# Fitting an antibody to the LexA repressor

On the LexA repressor, this antibody Fv covers a patch of strands and loops where hydrophobic side chains lie among serines and charged residues.

Target sequence: MSKTSESKQMAVLRFIYERVNEKGYPPTVREIGEAVDLSSTSTVHGHISRLEKKGYIQKDPTKPRAIEVTPAGFEALGVETTPHQIPVLGTVTAGQPILAVQEATDYFPIPKELESFGGDLFMLTIRGESMINIGIMNGDQVIVRRQSSADNGDIIIAMTDENEATCKRFFKEADHYRLQPENDTMAPIILNNVSVLGKVVGLYRDMLFQ

Starting antibody: VH: QVQLQESGPGLVKPSETLSLTCTVSGFSIDDYFWHWVRQAPGKGLEWLGVIGDPSLSNYNTPFTSRLTISVDTSKNQFSLKLSSVTAADTAVYYCAREQAWSFAHWGQGTLVTVSS VL: EIVLTQSPDFQSVTPKEKVTITCRASQSVGFFLHWYQQKPDQSPKLLIKHAKILVSGIPSRFSGSGSGTDFTLTINSLEAEDAATYYCQQMGLNTSTFGQGTKLEIK

Computed backbone of the complex, before any changes:
Amino acid sequence: MSKTSESKQMAVLRFIYERVNEKGYPPTVREIGEAVDLSSTSTVHGHISRLEKKGYIQKDPTKPRAIEVTPAGFEALGVETTPHQIPVLGTVTAGQPILAVQEATDYFPIPKELESFGGDLFMLTIRGESMINIGIMNGDQVIVRRQSSADNGDIIIAMTDENEATCKRFFKEADHYRLQPENDTMAPIILNNVSVLGKVVGLYRDMLFQ
Amino acid sequence: QVQLQESGPGLVKPSETLSLTCTVSGFSIDDYFWHWVRQAPGKGLEWLGVIGDPSLSNYNTPFTSRLTISVDTSKNQFSLKLSSVTAADTAVYYCAREQAWSFAHWGQGTLVTVSS
Amino acid sequence: EIVLTQSPDFQSVTPKEKVTITCRASQSVGFFLHWYQQKPDQSPKLLIKHAKILVSGIPSRFSGSGSGTDFTLTINSLEAEDAATYYCQQMGLNTSTFGQGTKLEIK
């Protein structure tokens, strides 16, 4: 096998991985040929056959053209697999110490739209009504991307100077930070310093019995 | 691609302040959490603290009165100051970047000796 | 104040043997438990994240298991290059601790 043939073979494997990761289904033989600049479908089938023989891909015998990358294929690409599940941590309540939030006892399936964040996601249960104007209710679960910064208007999970977690809208103003409730009856929290623990990027509410 | 390098004096006198800087290259320091970890000779790893931007910091409990971690985004650096050092603070000091709740990127470490 | 206790502290092992290292947390850490390998004069190297997920580039002979308070690192067929010290680590939102370490030596 020539170095050029091995290079094309790995390019085929990488394209299959990327298409499945991006769209949730494998590419067609034609799409593979176009992506790796191979004009012959028999040449593309040859690469697919060799990848399958090496154990880097496998076919579903009940679905012709259903191709998936195996664990050995991920290893050959040097691709680190990301968790397919989001840890469900504790509850965010005003006045609750941050340590009470750290025990992950459950998992939530990662939404396809959020897969690019990989292992940087976690989920928290909201207690209280400080965010009701934007539809975040007591008992709702928010999906949070772990990050240390925020833009004005972001909904965040923050730690106050007293080591307490809170969910608010973030604003950096001239000489202070403002954590804004989305509730007409609640005053904003004004802080000289704020620790951003992450940005809320999703909301989940179980309505099975309501 | 992400590279972390510790720098600072290798020798510090007792009762003085140990000061180290971690220089980050190949990646912006913004939007991440950064950690200091140390290892005394022949001993295990000891987590010292974390900093984010703009100012999440938290320190391992024994160090809360002596430790300051800071960030300088204009230099793409974060720093550690440990005051009132003793021989027990002799260690290799590592900086690390948090990613997906774990430390995949570490500096090479720098030995700091506390001695007269 | 989460304490991680590893067992054993030291083990002398023969190549090709299966090696098991345990880590016990003083309170539940869910799956936020990670394993590192450290060779002399080197920085720690991440092996396993989230209790069970093998990091890219790490040999498949390494595996992790457990959740909550009891965790295990397994090396299914020890190789000479696996002689090192192994650490578990728990990671919270703004805190972290390491186990005391387990040193593996080749007989």
């Amino acid at each position: 096998m020539s170095k050029t043939s091995e290079s094309k073979q790995m390019a085929v494997l990488r394209f299959i991985y990327e298409r499945v990761n991006e769209k949730g289904y494998p590419p067609t033989v034609r799409e593979i040929g176009e992506a790796v600049d191979l004009s012959s479908t028999s040449t593309v089938h040859g690469h697919i056959s060799r990848l399958e023989k090496k154990g880097y891909i496998q076919k579903d015998p009940t679905k012709p053209r259903a191709i998936e990358v195996t664990p050995a294929g991920f290893e050959a690409l040097g691709v680190e697999t990301t968790p397919h599940q989001i840890p469900v941590l504790g509850t965010v309540t005003a006045g609750q110490p941050i340590l009470a939030v750290q025990e992950a006892t459950d998992y939530f399936p990662i939404p396809k739209e959020l897969e690019s964040f990989g292992g940087d996601l976690f989920m928290l249960t909201i207690r209280g009504e400080s965010m009701i104007n934007i539809g975040i209710m007591n008992g709702d679960q928010v999906i949070v991307r772990r990050q240390s910064s925020a833009d004005n208007g972001d909904i965040i999970i923050a730690m106050t100077d007293e080591n307490e977690a809170t969910c608010k809208r973030f604003f950096k103003e001239a000489d202070h930070y403002r954590l804004q409730p989305e509730n007409d009856t609640m005053a904003p929290i004004i802080l000289n310093n704020v620790s951003v623990l992450g940005k809320v990027v999703g909301l989940y509410r179980d309505m099975l019995f309501q | 691609q992400v590279q972390l390098q510790e720098s600072g004096p290798g020798l510090v006198k007792p009762s003085e302040t140990l000061s180290l800087t971690c220089t980050v290259s190949g990646f912006s320091i913004d939007d991440y959490f950064w950690h200091w970890v140390r290892q005394a000779p022949g001993k295990g790893l000891e987590w010292l603290g974390v900093i984010g931007d703009p100012s999440l910091s938290n320190y391992n409990t024994p160090f809360t009165s002596r430790l300051t971690i800071s960030v300088d985004t204009s230099k793409n650096q974060f720093s550690l100051k440990l005051s009132s050092v003793t021989a027990a603070d002799t260690a290799v000091y590592y900086c690390a970047r948090e990613q997906a709740w774990s430390f995949a990127h570490w500096g090479q470490g720098t030995l700091v000796t506390v001695s007269s | 104040e989460i304490v991680l206790t590893q067992s054993p502290d030291f083990q002398s092992v023969t190549p090709k043997e299966k090696v098991t290292i345990t880590c016990r947390a003083s309170q539940s850490v869910g799956f936020f438990l990670h394993w590192y390998q450290q060779k002399p004069d080197q920085s720690p190297k991440l092996l396993i994240k989230h209790a069970k997920i093998l990091v890219s580039g790490i040999p498949s002979r390494f595996s992790g298991s457990g959740s909550g308070t009891d965790f295990t690192l397994t090396i299914n067929s020890l190789e000479a290059e696996d002689a090192a010290t192994y650490y578990c680590q728990q990671m919270g939102l703004n805190t972290s601790t390491f186990g005391q370490g387990t040193k593996l030596e080749i007989k």

Every structure and binding effect here comes from computation rather than experiment. Each mutant is built on the baseline, the best design so far, and compared with it. H: and L: mark the antibody's heavy and light chains, and unprefixed residues belong to LexA. Numbering is sequential along each chain.

## H:F33L + L:S56G + L:G92A + L:L93I

How do reshaped hydrophobic side chains and two small swaps fare?

Prediction: The combination is computed to be highly unfavorable. In the baseline, H:F33 rests against R146, Q147, S148 and L197, while L:L93 meets I98 and F122. The other two positions make little or no contact. The mutant cannot be placed reliably on LexA. Losing the broad aromatic face may matter, but no mutation is tested alone.

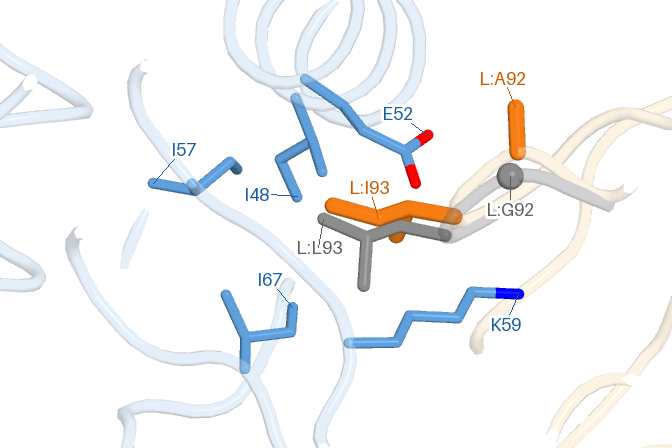
L:L93I and L:G92A near I48, E52 and K59, with the baseline overlaid on the mutant's pose (old side chains gray, new orange, target blue). In every panel, a dashed line is a polar contact in that particular model; a bond that most other predictions lack is treated as absent in the text.

## H:D31G + H:D53E + H:E98I

What if two acidic side chains go and another lengthens?

Prediction: This mutant is predicted to impair binding severely. H:D31 originally forms a salt bridge with R145, and H:E98 with R146, while H:D53 only grazes S148 and S149. Neither glycine nor isoleucine can balance an arginine's charge, a plausible cause, although the mutant's position is too uncertain to confirm it.

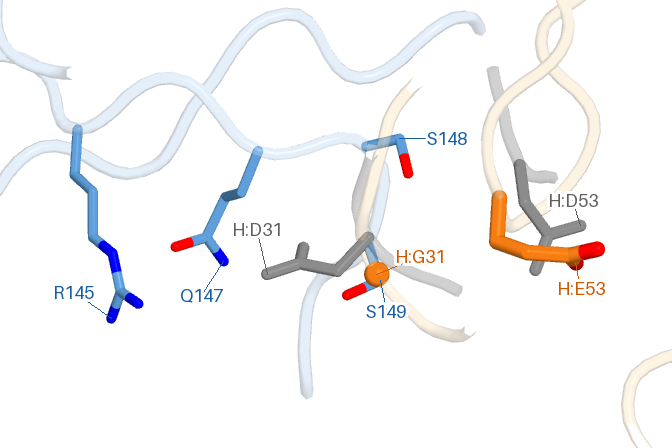
H:D31G and H:D53E beside R145, Q147, S148 and S149.

## H:D53E + H:P54E + L:V55Q

What do neighboring glutamates in CDR-H2 and a glutamine in CDR-L2 do?

Prediction: They are predicted to be advantageous, and all three enter the baseline. H:D53 and H:P54 only skim LexA. Now H:E53 hydrogen-bonds to S148 through its backbone and lies against S149. H:E54 makes backbone hydrogen bonds with S148 and V196, bonds to the A150 backbone and forms a salt bridge with K172.

Replacing proline frees a backbone NH, and glutamate adds a charge that suits the lysine, so H:P54E is a likely contributor. L:Q55 gains only a faint contact with N21.

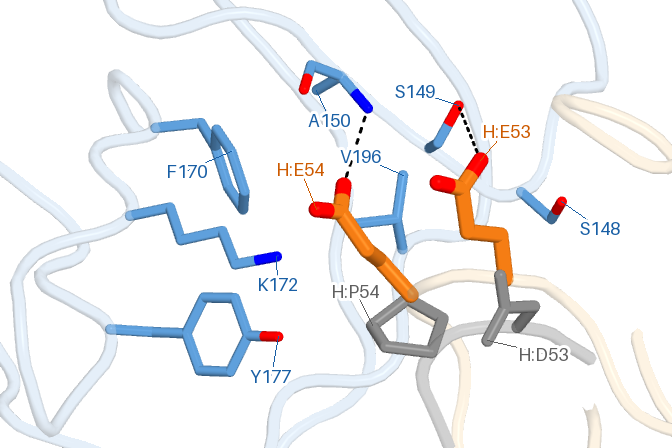
H:P54E and H:D53E among S148, S149, A150, K172 and V196.

## H:W101R + L:Q27A + L:I53L

Can arginine replace the CDR-H3 tryptophan, alongside two light-chain mutations?

Prediction: The mutant scores far below the baseline. H:W101 lies against F122 and R146 and hydrogen-bonds to the G119 backbone, whereas L:Q27 has no stable contact and L:I53 just brushes E80. No dependable complex emerges, but arginine would bring a positive charge beside R146, probably a poor match.

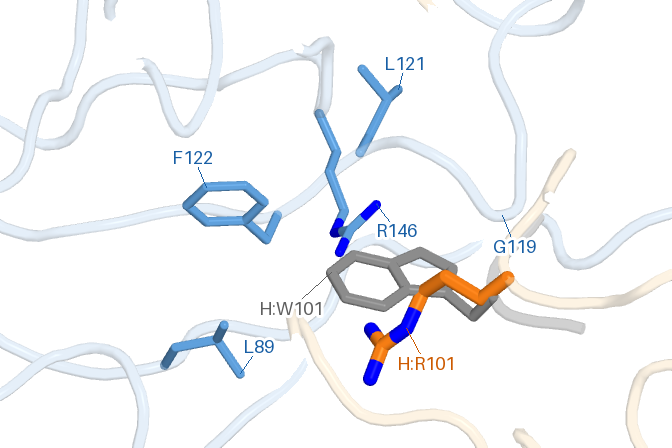
H:W101R beside L89, G119, F122 and R146.

## H:E53D + H:E54D + L:F31R + L:I53T

What about shorter CDR-H2 acids and a more polar light chain?

Prediction: Together these are predicted to be very damaging. Shortening H:E54 could strain its salt bridge with K172, and L:F31R removes a ring that sits on P87 and Y107. The new contacts are uncertain, so these effects cannot be separated from the changes at H:E53 and L:I53.

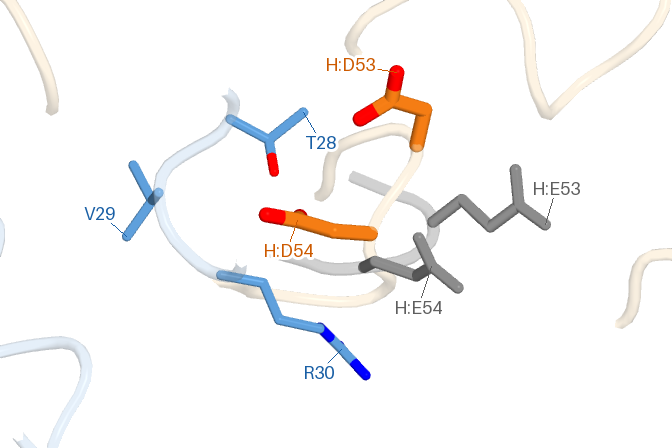
H:E54D and H:E53D near T28, V29 and R30, with the baseline overlaid.

## H:W101V + L:G30L

Do branched hydrophobic residues suit these CDR-H3 and CDR-L1 positions?

Prediction: The pair is computed to be strongly unfavorable. Valine lacks both the tryptophan's reach toward F122 and its ring NH for bonding to G119. Leucine might also crowd A104 and Y107, which L:G30 lightly touches. Without a trustworthy mutant structure, both explanations remain open.

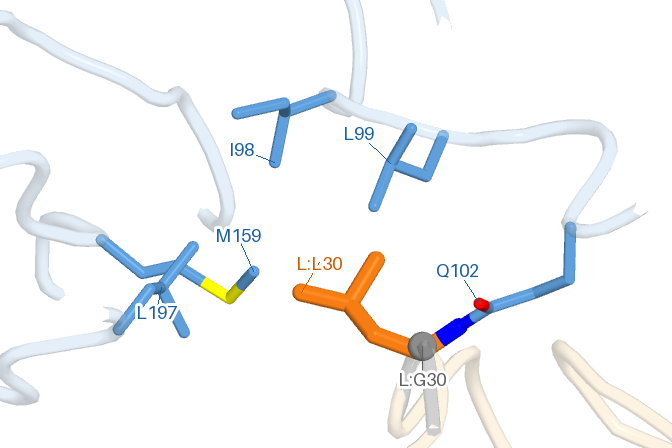
L:G30L near I98, L99, Q102 and M159, with the baseline overlaid.

## H:F27N + H:W101E + L:F32L

What happens when three aromatic rings are exchanged?

Prediction: The exchange is predicted to impair binding greatly, and no clear placement results. H:F27 has no lasting target contact, and L:F32 leans on P87. Glutamate at H:101 could in principle pair with R146, but offers little to F122. All three mutants lacking H:W101 fare badly, which suggests its ring matters, though each carries other mutations.

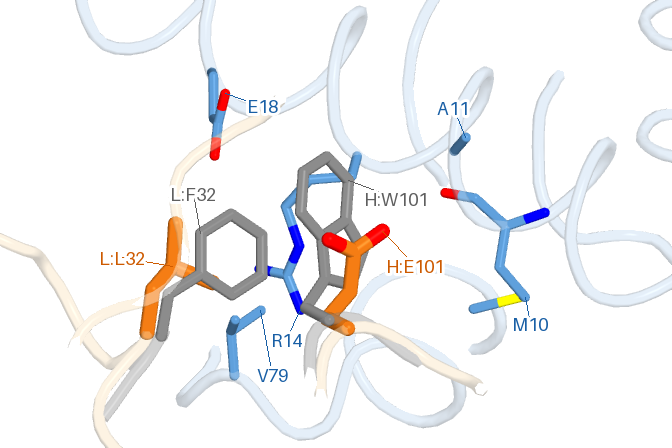
H:W101E and L:F32L near M10, R14 and E18, with the baseline overlaid.

## H:Y32E + H:E54D + H:A100D + L:F32L

How does LexA take extra negative charge, plus two smaller side chains?

Prediction: This design scores far below the baseline. H:Y32 and H:A100 normally hydrogen-bond through their backbones to S148 and D120, respectively. An aspartate beside D120 could be repelled, and the contacts of H:E54 with K172 and L:F32 with P87 may change too. The modelled complex is too doubtful to decide.

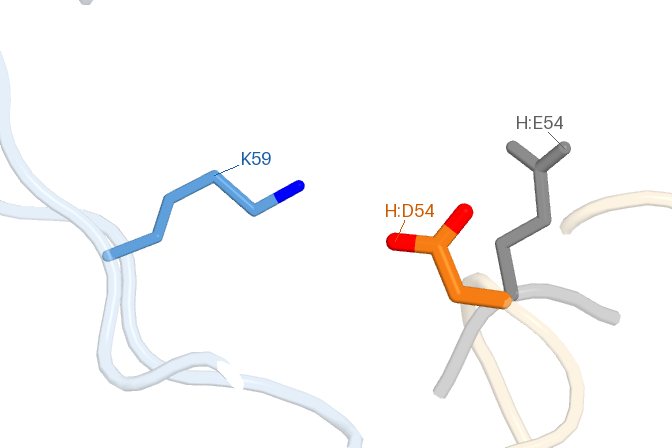
H:E54D near K59, with the baseline overlaid.

## H:D31G + L:F32V

What comes of trimming one residue in each chain's first CDR?

Prediction: The pair is predicted to improve binding and is carried forward. H:G31 gives up the aspartate's hydrogen bond to S149 but keeps and extends its backbone bonding to S148, perhaps helped by glycine's flexibility. L:V32 still meets P87, so that contact needs no aromatic ring.

Elsewhere, H:W101 reaches L89, L:F31 reaches Q85, and H:E54 trades its bond to A150 for one to Y177. H:L56 loses a backbone bond to V194. The result suggests that H:E98I was the main liability in the earlier mutant containing H:D31G.

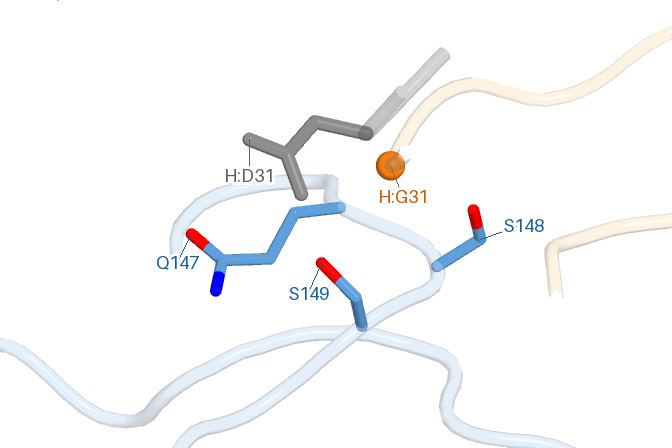
H:D31G beside Q147, S148 and S149.

## H:E54D + H:Q99E + L:V32L + L:N94L

How do two acidic substitutions combine with two new leucines?

Prediction: The set is computed to be favorable and becomes the baseline. In CDR-L3, L:N94 only grazes M159 and N163, whereas L:L94 settles against L99, M159 and L197. Covering this hydrophobic patch plausibly drives the gain, though nothing isolates it.

H:D54 keeps the Y177 hydrogen bond but loses the K172 salt bridge, H:E99 brushes D120, and L:L32 stays on P87. H:D54 and L:L32 both appeared in poorly scoring mutants, so a group's outcome need not apply to each member.

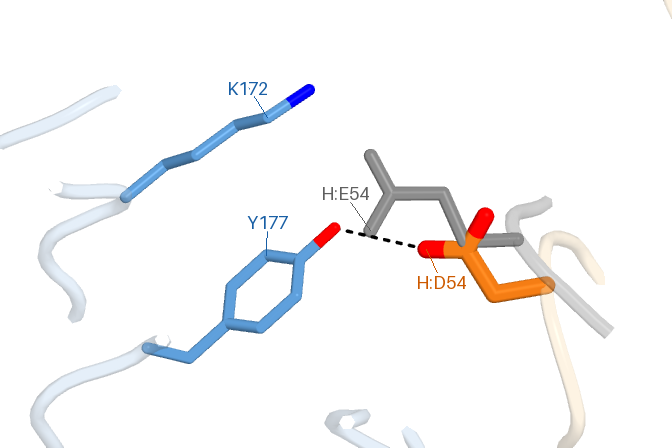
H:E54D beside K172 and Y177.

## L:I53K + L:T95Y

What do a lysine in CDR-L2 and a tyrosine in CDR-L3 change?

Prediction: They are predicted to be damaging, so the baseline stands. L:I53 by now lies along E80, T81, T82 and P83, while lysine retains only a glancing contact with T82. L:Y95 sits more closely against Q102, but L:S28 loses its contacts with E103 and A104. The losses apparently outweigh the new packing.

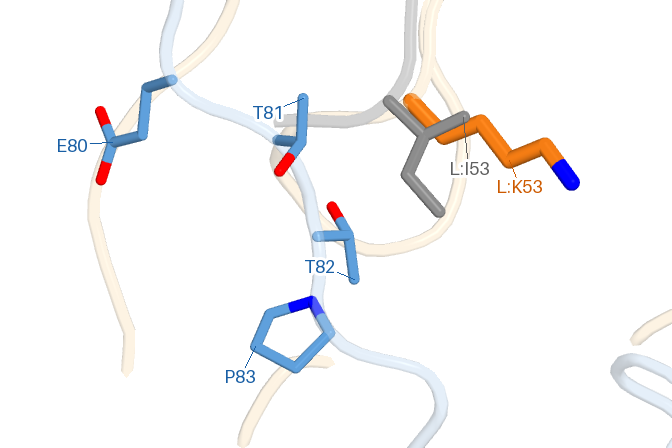
L:I53K beside E80, T81, T82 and P83.

## H:G31E + L:G30R + L:L32F + L:G92L

What if three glycines gain side chains and L:F32 returns?

Prediction: This mutant is computed to be very unfavorable, with no reliable binding geometry. In the baseline, H:G31 and L:G30 bond backbone to backbone with S148 and A104, respectively, L:G92 sits near R146, and L:L32 touches P87. Long side chains may obstruct such close approaches, although H:31 accommodated aspartate earlier.

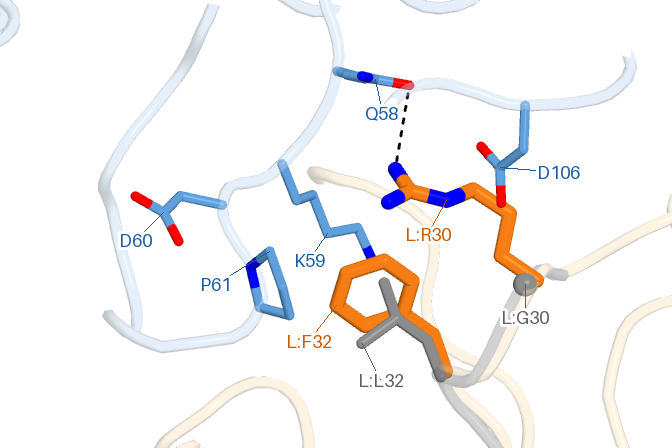
L:G30R and L:L32F near K59, D60, P61 and D106, with the baseline overlaid.

## H:L56F + L:L32K

How does an aromatic residue in CDR-H2 pair with lysine in CDR-L1?

Prediction: The pair is predicted to be tolerated, scoring about level with the baseline, and is not kept. H:F56 retains the leucine's contacts with M159 and S195 and adds L197. L:K32 still rests on P87, presumably through its hydrocarbon stem. Lost contacts elsewhere, including H:N58 with L99, may cancel any gain.

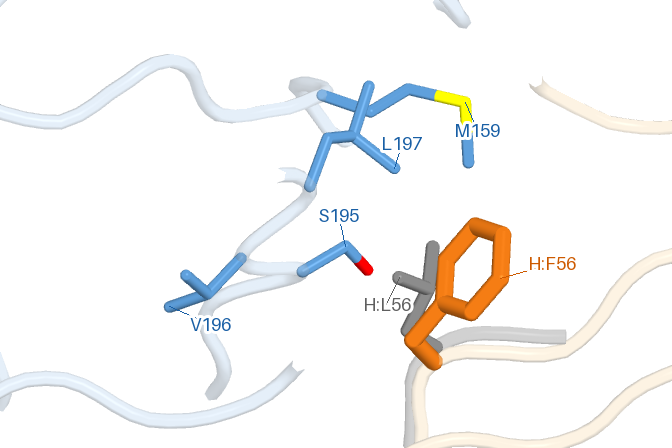
H:L56F beside M159, S195, V196 and L197.

## H:S57P + L:F31R

What follows from proline in CDR-H2 and arginine in CDR-L1?

Prediction: The mutant scores above the baseline and replaces it. L:F31 lies against Q85, I86, P87 and Y107. Arginine keeps the Y107 packing and adds hydrogen bonds to Q85 and, through its backbone, Y107. Its long stem and polar tip seem to suit this mixed surface, although the same mutation appeared in an unfavorable combination earlier.

Neither residue at H:57 contacts LexA steadily, but proline may stiffen the loop. Nearby, H:E53 and H:D54 gain hydrogen bonds to S149 and S148, respectively, while H:L56 loses packing against M159 and S195. Either mutation could supply the benefit.

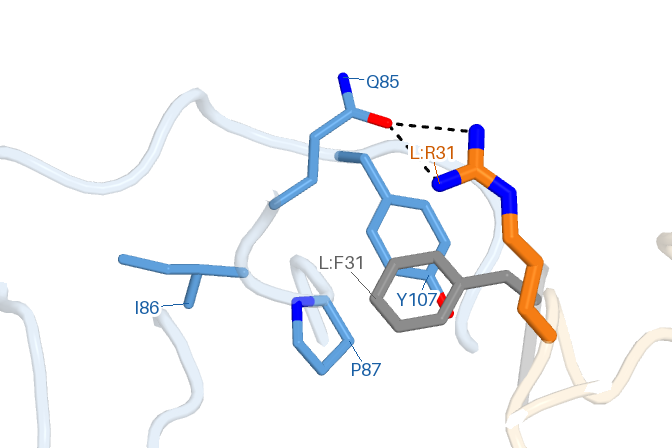
L:F31R beside Q85, I86, P87 and Y107.

## What LexA wants from a binder

The best design carries H:D31G + H:D53E + H:P54D + H:S57P + H:Q99E + L:F31R + L:F32L + L:V55Q + L:N94L. It scores far above the start, and its interface is modelled with confidence.

Final antibody: VH: QVQLQESGPGLVKPSETLSLTCTVSGFSIDGYFWHWVRQAPGKGLEWLGVIGEDSLPNYNTPFTSRLTISVDTSKNQFSLKLSSVTAADTAVYYCAREEAWSFAHWGQGTLVTVSS VL: EIVLTQSPDFQSVTPKEKVTITCRASQSVGRLLHWYQQKPDQSPKLLIKHAKILQSGIPSRFSGSGSGTDFTLTINSLEAEDAATYYCQQMGLLTSTFGQGTKLEIK

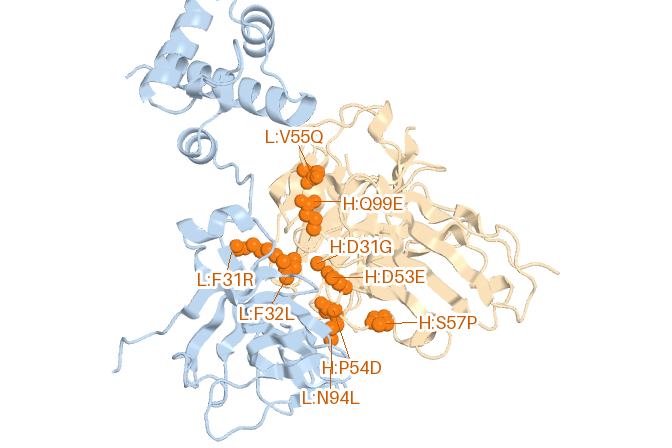
The whole final complex, with LexA pale blue, the antibody pale orange and side chains that differ from the start as orange spheres.

The predictions favor surrounding R146 with aromatic rings at H:33 and H:101 and an acid at H:98. They also favor backbone hydrogen bonds to S148 from H:G31, H:Y32 and CDR-H2. An acid at H:54 suits Y177 and K172, and in the final model aspartate reaches both.

On the light chain, they favor leucines at L:93 and L:94 against L89, F122, I98 and M159, an aliphatic residue at L:32 on P87, and isoleucine at L:53 along E80 to P83. Arginine at L:31 suits Q85 and Y107, at least alongside H:P57.

The predictions argue against replacing H:W101, removing the H:E98 charge, placing an acid at H:100, or adding bulk at L:G30 and L:G92. Because the mutations always came in groups, each of these preferences remains an inference.